Designing a minibinder for a DUF4269 protein

The surface to be covered is an exposed strand, with a neighbouring helix and loops, on a DUF4269 domain-containing protein from Paenibacillaceae. It mixes nonpolar side chains with charged ones, especially arginines.

The target: MDWKDPAYLQDGSPAQIEVYRLLKKHLLFEKLSPYSPILVGTVPIGIHVAGSDLDLICAVSDFDAFEAAMIEAFRRERHFEIVRRVVAGLERIKVNFTLECWPIEIFAQSIRTVDQNGYRHMVVEARMLALFGPDFQSEIMRLKESGLKTEPAFAKALKLEGDPCLKLLELAEWTDEQLLALIVAD

The starting binder, 63 residues long: RRVRIYPGDRPGRIYIVREYYEGSDTVTTRPMTEEEIEEVKRKADWGDDSGEDDDLVIIIRYE

Predicted structure:
């Protein structure tokens, strides 16, 4: 799967087709093209619930230029907000706004988008959904609809202990054979 | 490659607002109010935090 190209959404569920239409109508990937954008989260992997955000990740080296570009592109969108944070000398930016009925969140860091936690979570979650099949996906959806966030839902379904987000990052390094060992027939 | 941003000479936790204005070259900076700090802390679940304190938080507004 090439997650960098959103065109796969055109062949997906009704929600995925609607998201692709939204991305194209509002030129979201075109506007973000200098920043290696990837659509991440639950819509790409088919486990979104009502009210889910659309999450994009970006790779940025010049945070002041990125701030200015986001203001130029999106300042008139509903609920437009930018927050910048520096934690232990490492900078990140979050941009929020609403397009039609979809809350949008753009998260920018100084590392490649394929190395960001949002990408790594999505890819390992997608691998597990494909490997474990539709009964597993139904259990994930049941847990999410009961109020759990995605990573907690995966951790609970797999009976993993510890911080769900950190645990899934560990699983991201596992082979498919190692992942399959998490589901025991008994 | 770390980048440190301070609104002045003081190190430590800093909470500011940067304001842009329609039709102006002016960009202003001011401290957050206590209410703004509490709001940004309430919304600060970025998913990838290690629990470390912020060095700097900037709300960007366009007026």
């Amino acid at each position: 799967m090439d997650w960098k190209d959103p065109a796969y959404l055109q062949d997906g569920s009704p929600a995925q087709i609607e998201v692709y239409r939204l991305l194209k109508k509002h030129l979201l990937f075109e506007k973000l093209s200098p920043y290696s954008p990837i659509l991440v989260g639950t819509v790409p992997i088919g486990i979104h619930v009502a009210g889910s955000d659309l999450d994009l990740i970006c790779a940025v080296s010049d945070f002041d230029a990125f701030e200015a570009a986001m203001i130029e592109a999106f300042r008139r969108e509903r609920h437009f907000e930018i927050v910048r944070r520096v934690v232990a000398g490492l900078e990140r930016i979050k941009v929020n706004f609403t397009l039609e009925c979809w809350p949008i969140e753009i998260f920018a860091q100084s590392i490649r988008t394929v190395d960001q936690n949002g990408y790594r979570h999505m890819v390992v979650e997608a691998r597990m959904l494909a490997l474990f099949g539709p009964d597993f996906q139904s259990e994930i959806m049941r847990l999410k609809e009961s109020g759990l966030k995605t990573e907690p839902a995966f951790a609970k379904a797999l009976k993993l202990e510890g911080d769900p987000c950190l645990k899934l990052l560990e699983l991201a390094e596992w082979t498919d054979e190692q992942l399959l060992a998490l589901i025991v027939a008994d | 490659r770390r980048v440190r941003i301070y609104p002045g000479d003081r190190p430590g936790r800093i909470y500011i607002v940067r304001e842009y204005y329609e039709g102006s070259d002016t960009v202003t900076t001011r401290p957050m109010t206590e209410e703004e700090i509490e709001e940004v802390k309430r919304k600060a679940d970025w998913g990838d935090d290690s629990g470390e304190d912020d060095d700097l938080v900037i709300i960007i507004r366009y007026e």

The binder's fourth strand pairs backbone to backbone with target Ile82, Arg84 and Val86, while acidic loop residues reach target Arg85. All structures and binding changes here are computed predictions, not measurements.

We begin on that fourth strand, where binder Ile58 makes a backbone hydrogen bond with target Arg84. Is binding diminished in the Ile58→Thr variant? No, it is predicted to be enhanced, and this becomes the running best. Threonine makes the same bond, so the contacts leave the gain unexplained.

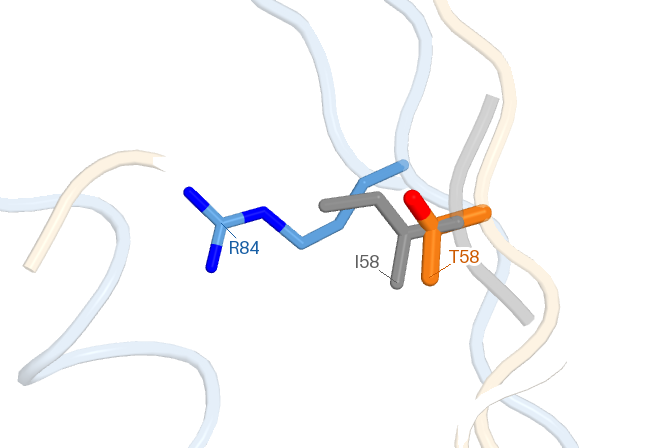
Ile58→Thr beside target Arg84, with the old side chain gray, the new one orange and the target blue. Only one of the repeated predictions is pictured each time, with dashes for its possible hydrogen bonds; the description keeps to bonds found in a majority of the models.

Next door, binder Ile59 rests against target Glu81. If you tried Ile59→Val, what would you anticipate? The prediction is a steep decline. Valine is only one carbon smaller, but the variant cannot be placed reliably on the target, leaving no contacts to interpret.

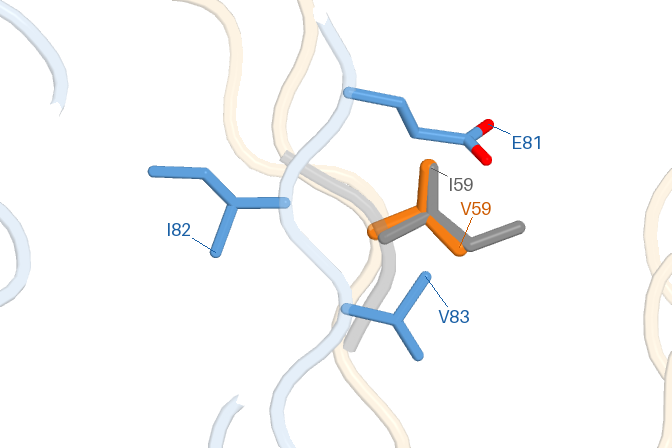
Ile59→Val with target Glu81, Ile82 and Val83.

Pro7, in the binder's first strand, has no lasting contact with the target. How does Pro7→Val stack up against the running best? Ahead in predicted binding, so we keep it. Valine makes no lasting contact either, but binder Arg1, Lys43 and Ala44 gain polar links to target Arg75, Glu81 and Arg85 respectively, while binder Arg18 and Tyr20 lose theirs to target Glu67. Proline suits strands poorly, so replacing it may change how the whole binder sits.

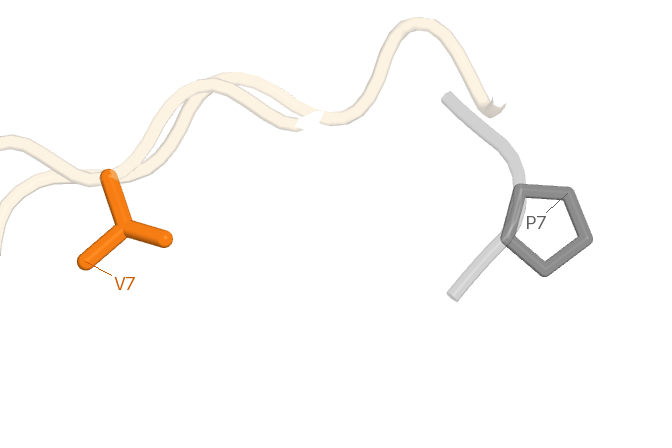
Pro7→Val, with the old binder laid onto the new pose and no target residue close enough to draw.

Lys43, in the binder's helix, now leans on target Glu81 and forms a salt bridge with it. Is Lys43→Arg an improvement? No, it is a predicted step backward. Arginine keeps the bridge and adds hydrogen bonds to target Lys94 and Asn96, but brings its positive charge near that of Lys94. Binder Trp46 also loses its packing with target Val83, Arg92 and Lys94. Either cost could outweigh the new bonds.

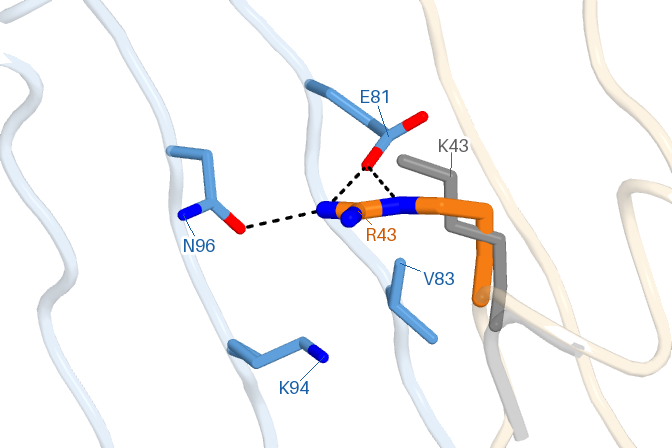
Lys43→Arg with target Glu81, Val83, Lys94 and Asn96.

Binder Arg1 hydrogen-bonds to the backbone of target Arg75. Is it true, as a colleague might suppose, that Arg1→Asp binds more poorly? Yes, it is predicted to bind far more poorly. Aspartate forms a salt bridge with target Arg76, while binder Tyr62 loses a backbone bond to target Phe80. Complementary charge is apparently not enough, perhaps because this position prefers a longer side chain with some nonpolar surface.

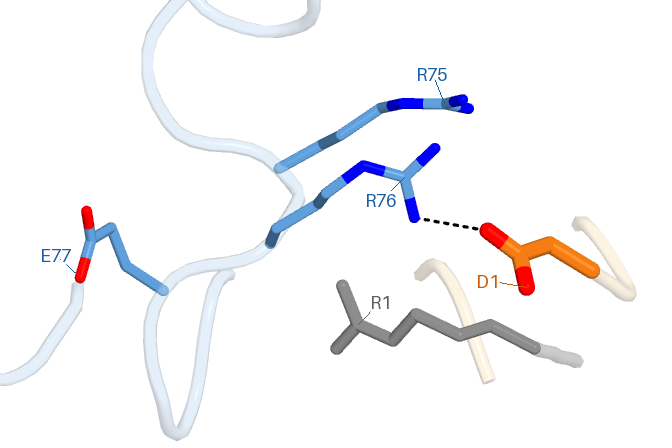
Arg1→Asp with target Arg75, Arg76 and Glu77.

On the fourth strand, binder Leu56 both pairs with the backbone of target Val86 and nestles against that residue. What is the predicted effect of Leu56→Ile? Negative. The pairing survives, but the packing goes, as does the backbone bond from binder Tyr62 to target Phe80. Isoleucine branches closer to the backbone, which probably puts its bulk in a less useful place.

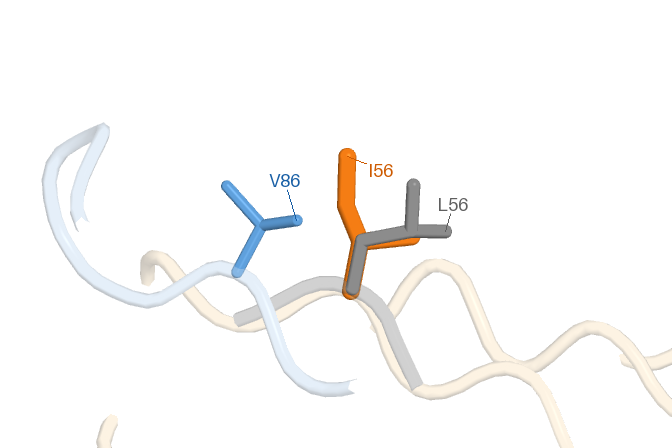
Leu56→Ile beside target Val86.

Binder Arg10 lies in a loop without steady target contact, and Thr58 holds the backbone of target Arg84. Is binding diminished in the Arg10→Gln + Thr58→Ile variant? No, modelled binding is enhanced, and both substitutions carry forward. Glutamine makes no steady contact, and the restored isoleucine keeps the backbone bond. The contacts offer no explanation, and neither substitution can be credited alone.

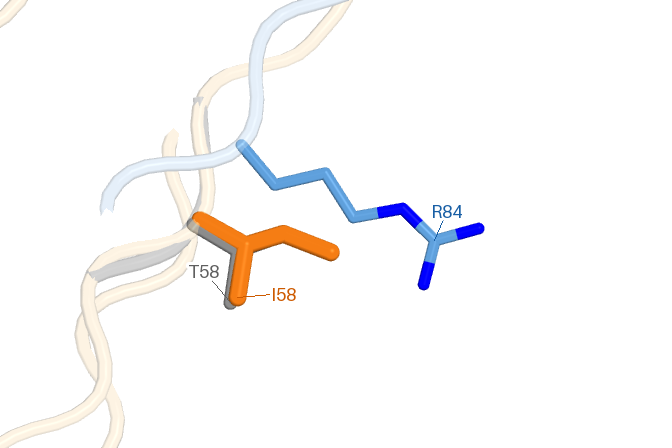
Thr58→Ile beside target Arg84.

From a binder loop, Trp46 settles among target Val83, Arg85, Arg92, Ile93, Lys94 and Phe107. What would you anticipate from Trp46→Phe? A decline in predicted binding. Phenylalanine keeps most of these neighbours but no longer reaches Ile93. Nonpolar residues and the carbon stems of arginine and lysine can cradle a ring, and the larger one probably fills this site better.

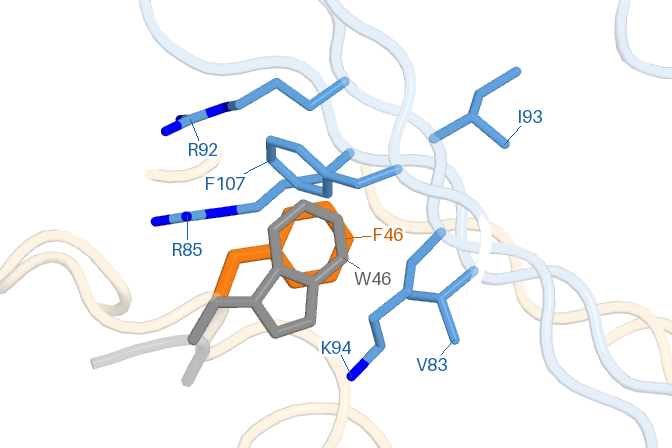
Trp46→Phe among target Val83, Arg85, Arg92, Ile93, Lys94 and Phe107.

Return to binder Arg1 and its bond to the backbone of target Arg75. How does Arg1→Met compare with the running best? It comes out ahead in the prediction and takes over. Methionine lies against target Arg75 and Arg76, plausibly offering length and nonpolar surface without putting another positive charge beside them. The bond from binder Tyr62 to target Phe80 disappears here too, so its loss alone is unlikely to explain the earlier declines.

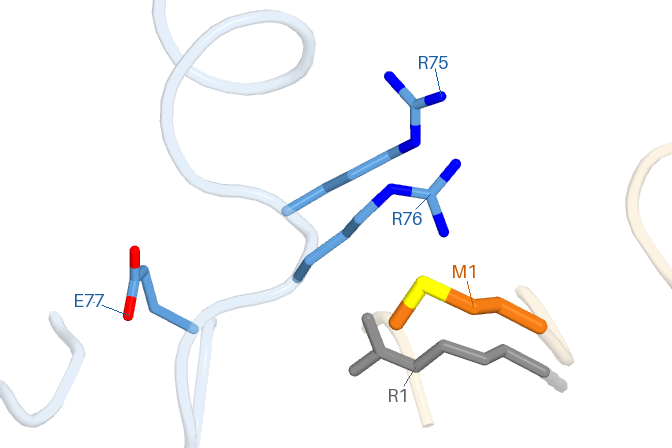
Arg1→Met with target Arg75, Arg76 and Glu77.

With methionine in place, binder Trp46 still occupies its site around target Ile93 and Phe107. Is Trp46→Phe an improvement now? No, it is a large predicted step backward. Phenylalanine touches all the same residues, though binder Asp48 loses its salt bridge to target Arg85. Having the same neighbours need not mean fitting them as closely.

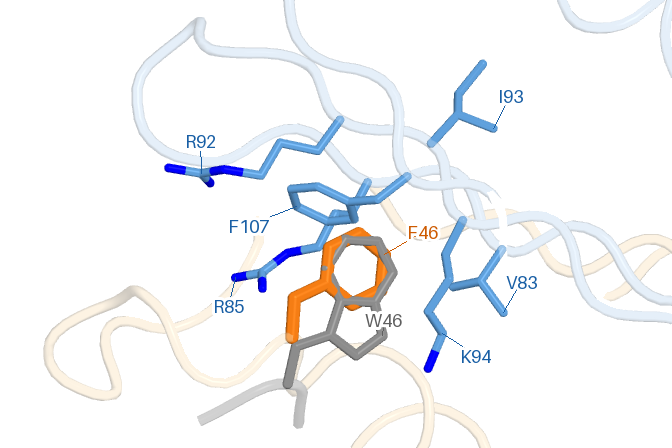
Trp46→Phe with target Val83, Arg85, Arg92, Ile93, Lys94 and Phe107.

Binder Gly51, in a loop, has no steady partner, while Ile59 now touches target Glu81 and Val83. Would you agree with a colleague who expects Gly51→Pro + Ile59→Val to bind more poorly? The computed binding is comparable, and the running best stays. Proline only grazes target Arg85, and valine retains isoleucine's partners.

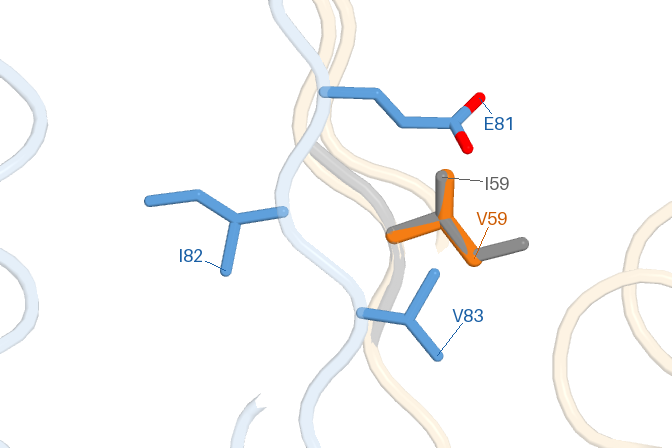
Ile59→Val beside target Glu81, Ile82 and Val83.

Take binder Ile59 by itself, still against target Glu81 and Val83. What is the predicted effect of Ile59→Val? Neutral, so isoleucine stays. Valine preserves that packing, and binder Ile60 gains contact with target Ile82. The same substitution fared much worse earlier, which suggests that its effect depends on the rest of the binder.

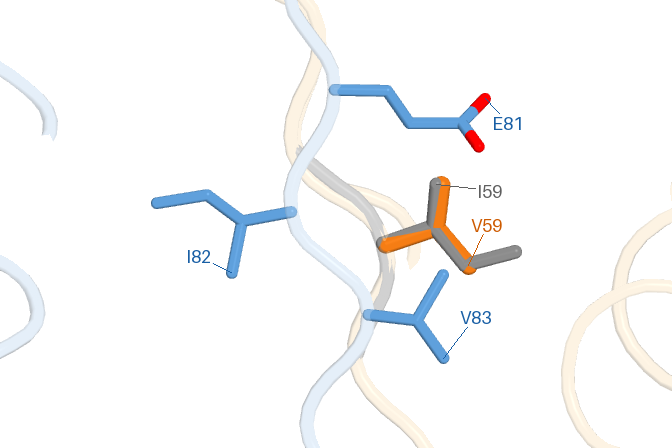
Ile59→Val near target Glu81, Ile82 and Val83.

Binder Trp46 and Ile59 share a neighbour, target Val83. Is binding diminished in the Trp46→Phe + Ile59→Val variant? Yes, it is predicted to be. Both new side chains keep the old partners, but binder Ala44 no longer rests on target Arg85. Since valine alone is neutral in this design and phenylalanine alone is harmful, the smaller ring is the likelier cause.

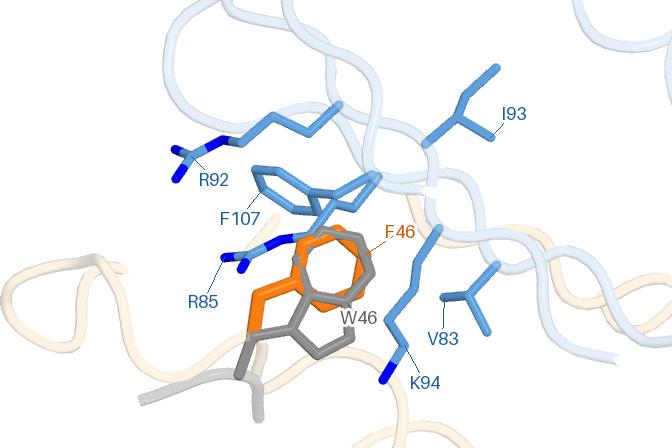
Trp46→Phe against target Val83, Arg85, Arg92, Ile93, Lys94 and Phe107.

Consider binder Gly51 again, with no regular hold on the target. If you tried Gly51→Pro alone, what would you expect? Essentially no change is predicted, and we keep glycine. Proline finds no steady partner either, and the loop seems to tolerate a stiffer residue without profiting from it.

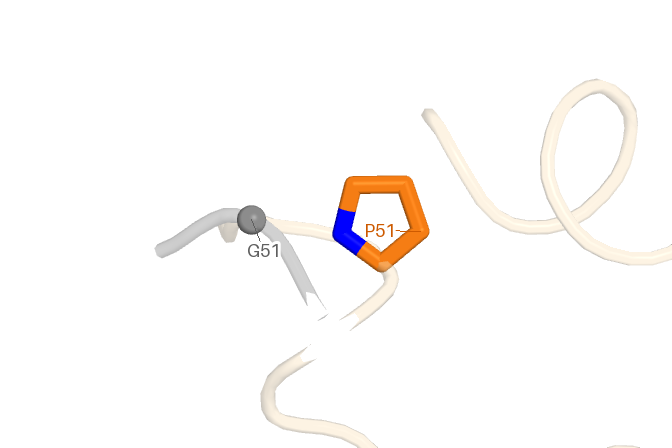
Gly51→Pro, with the old binder laid onto the new pose and no target residue near enough to show.

Binder Leu56 still meets target Val86 through both backbone and side chain. How does Leu56→Ala stack up against the running best? Far behind in modelled binding. Alanine keeps both kinds of contact, and binder Asp55 gains links to target Val86 and Gly89, but binder Asp54 slips off target Val87. A lone methyl group probably buries much less surface than leucine. Taken with the isoleucine result, this suggests that both size and shape matter.

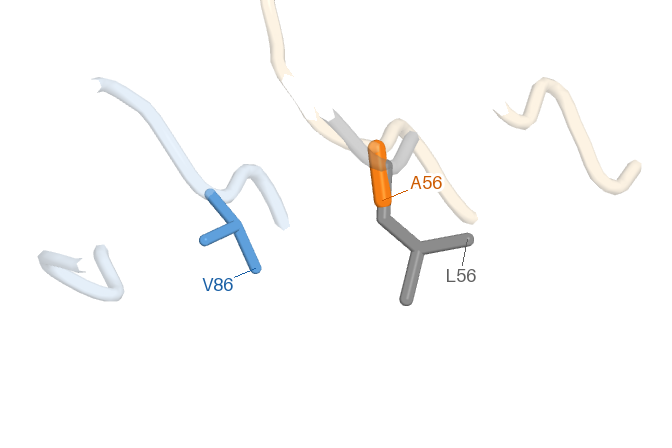
Leu56→Ala beside target Val86.

Now pair two binder loop positions: Trp46, in its site by target Ile93, and Gly51, without a steady partner. Is Trp46→Phe + Gly51→Pro an improvement? No, predicted binding falls sharply. Phenylalanine loses touch with Ile93, and proline adds no lasting contact. The single substitutions point to the missing tryptophan as the probable cause.

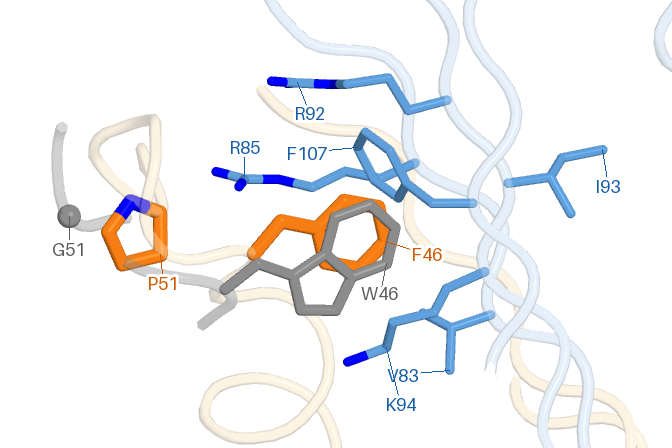
Trp46→Phe + Gly51→Pro with target Val83, Arg85, Arg92, Ile93, Lys94 and Phe107.

The best design overall carries Arg1→Met + Pro7→Val + Arg10→Gln, with position 58 back at isoleucine. It is predicted to bind far better than the start, through a confidently modelled interface.

Its sequence: MRVRIYVGDQPGRIYIVREYYEGSDTVTTRPMTEEEIEEVKRKADWGDDSGEDDDLVIIIRYE

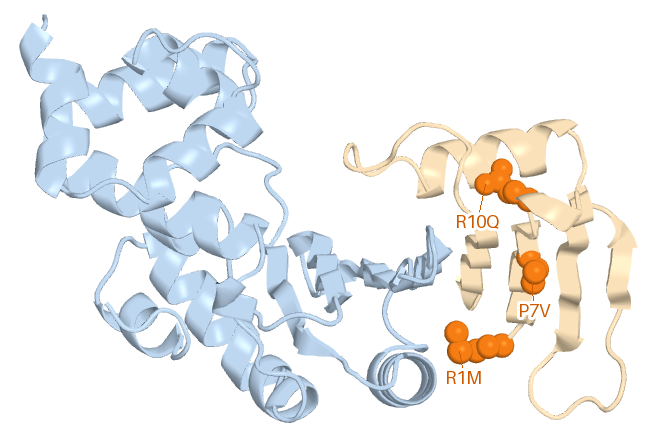
The final complex, with the target pale blue, the binder pale orange and side chains that differ from the start as orange spheres.

So what does this target want? The predictions favor a binder strand that pairs with its own, with binder positions 55, 56, 58 and 60 bonding to the backbone of target Val86, Arg84 and Ile82. They favor tryptophan at binder position 46, in the site by target Ile93 and Phe107, leucine at 56 against target Val86, and a long, uncharged methionine at 1 against target Arg75 and Arg76. Away from the interface, they prefer valine to proline at binder position 7.

Around these anchors, the best model sets binder Asp48, Asp49 and Asp54 against target Arg85, binder Lys43 and Arg61 against target Glu81, and binder Glu22 and Tyr62 against target Arg75, although of these only Lys43 is probed by a substitution. Isoleucine is the safer choice at binder position 59. What the predictions advise avoiding in the binder is a smaller ring at 46, a shorter or differently branched side chain at 56, aspartate at 1 and arginine at 43, even where a new salt bridge or hydrogen bond looks inviting.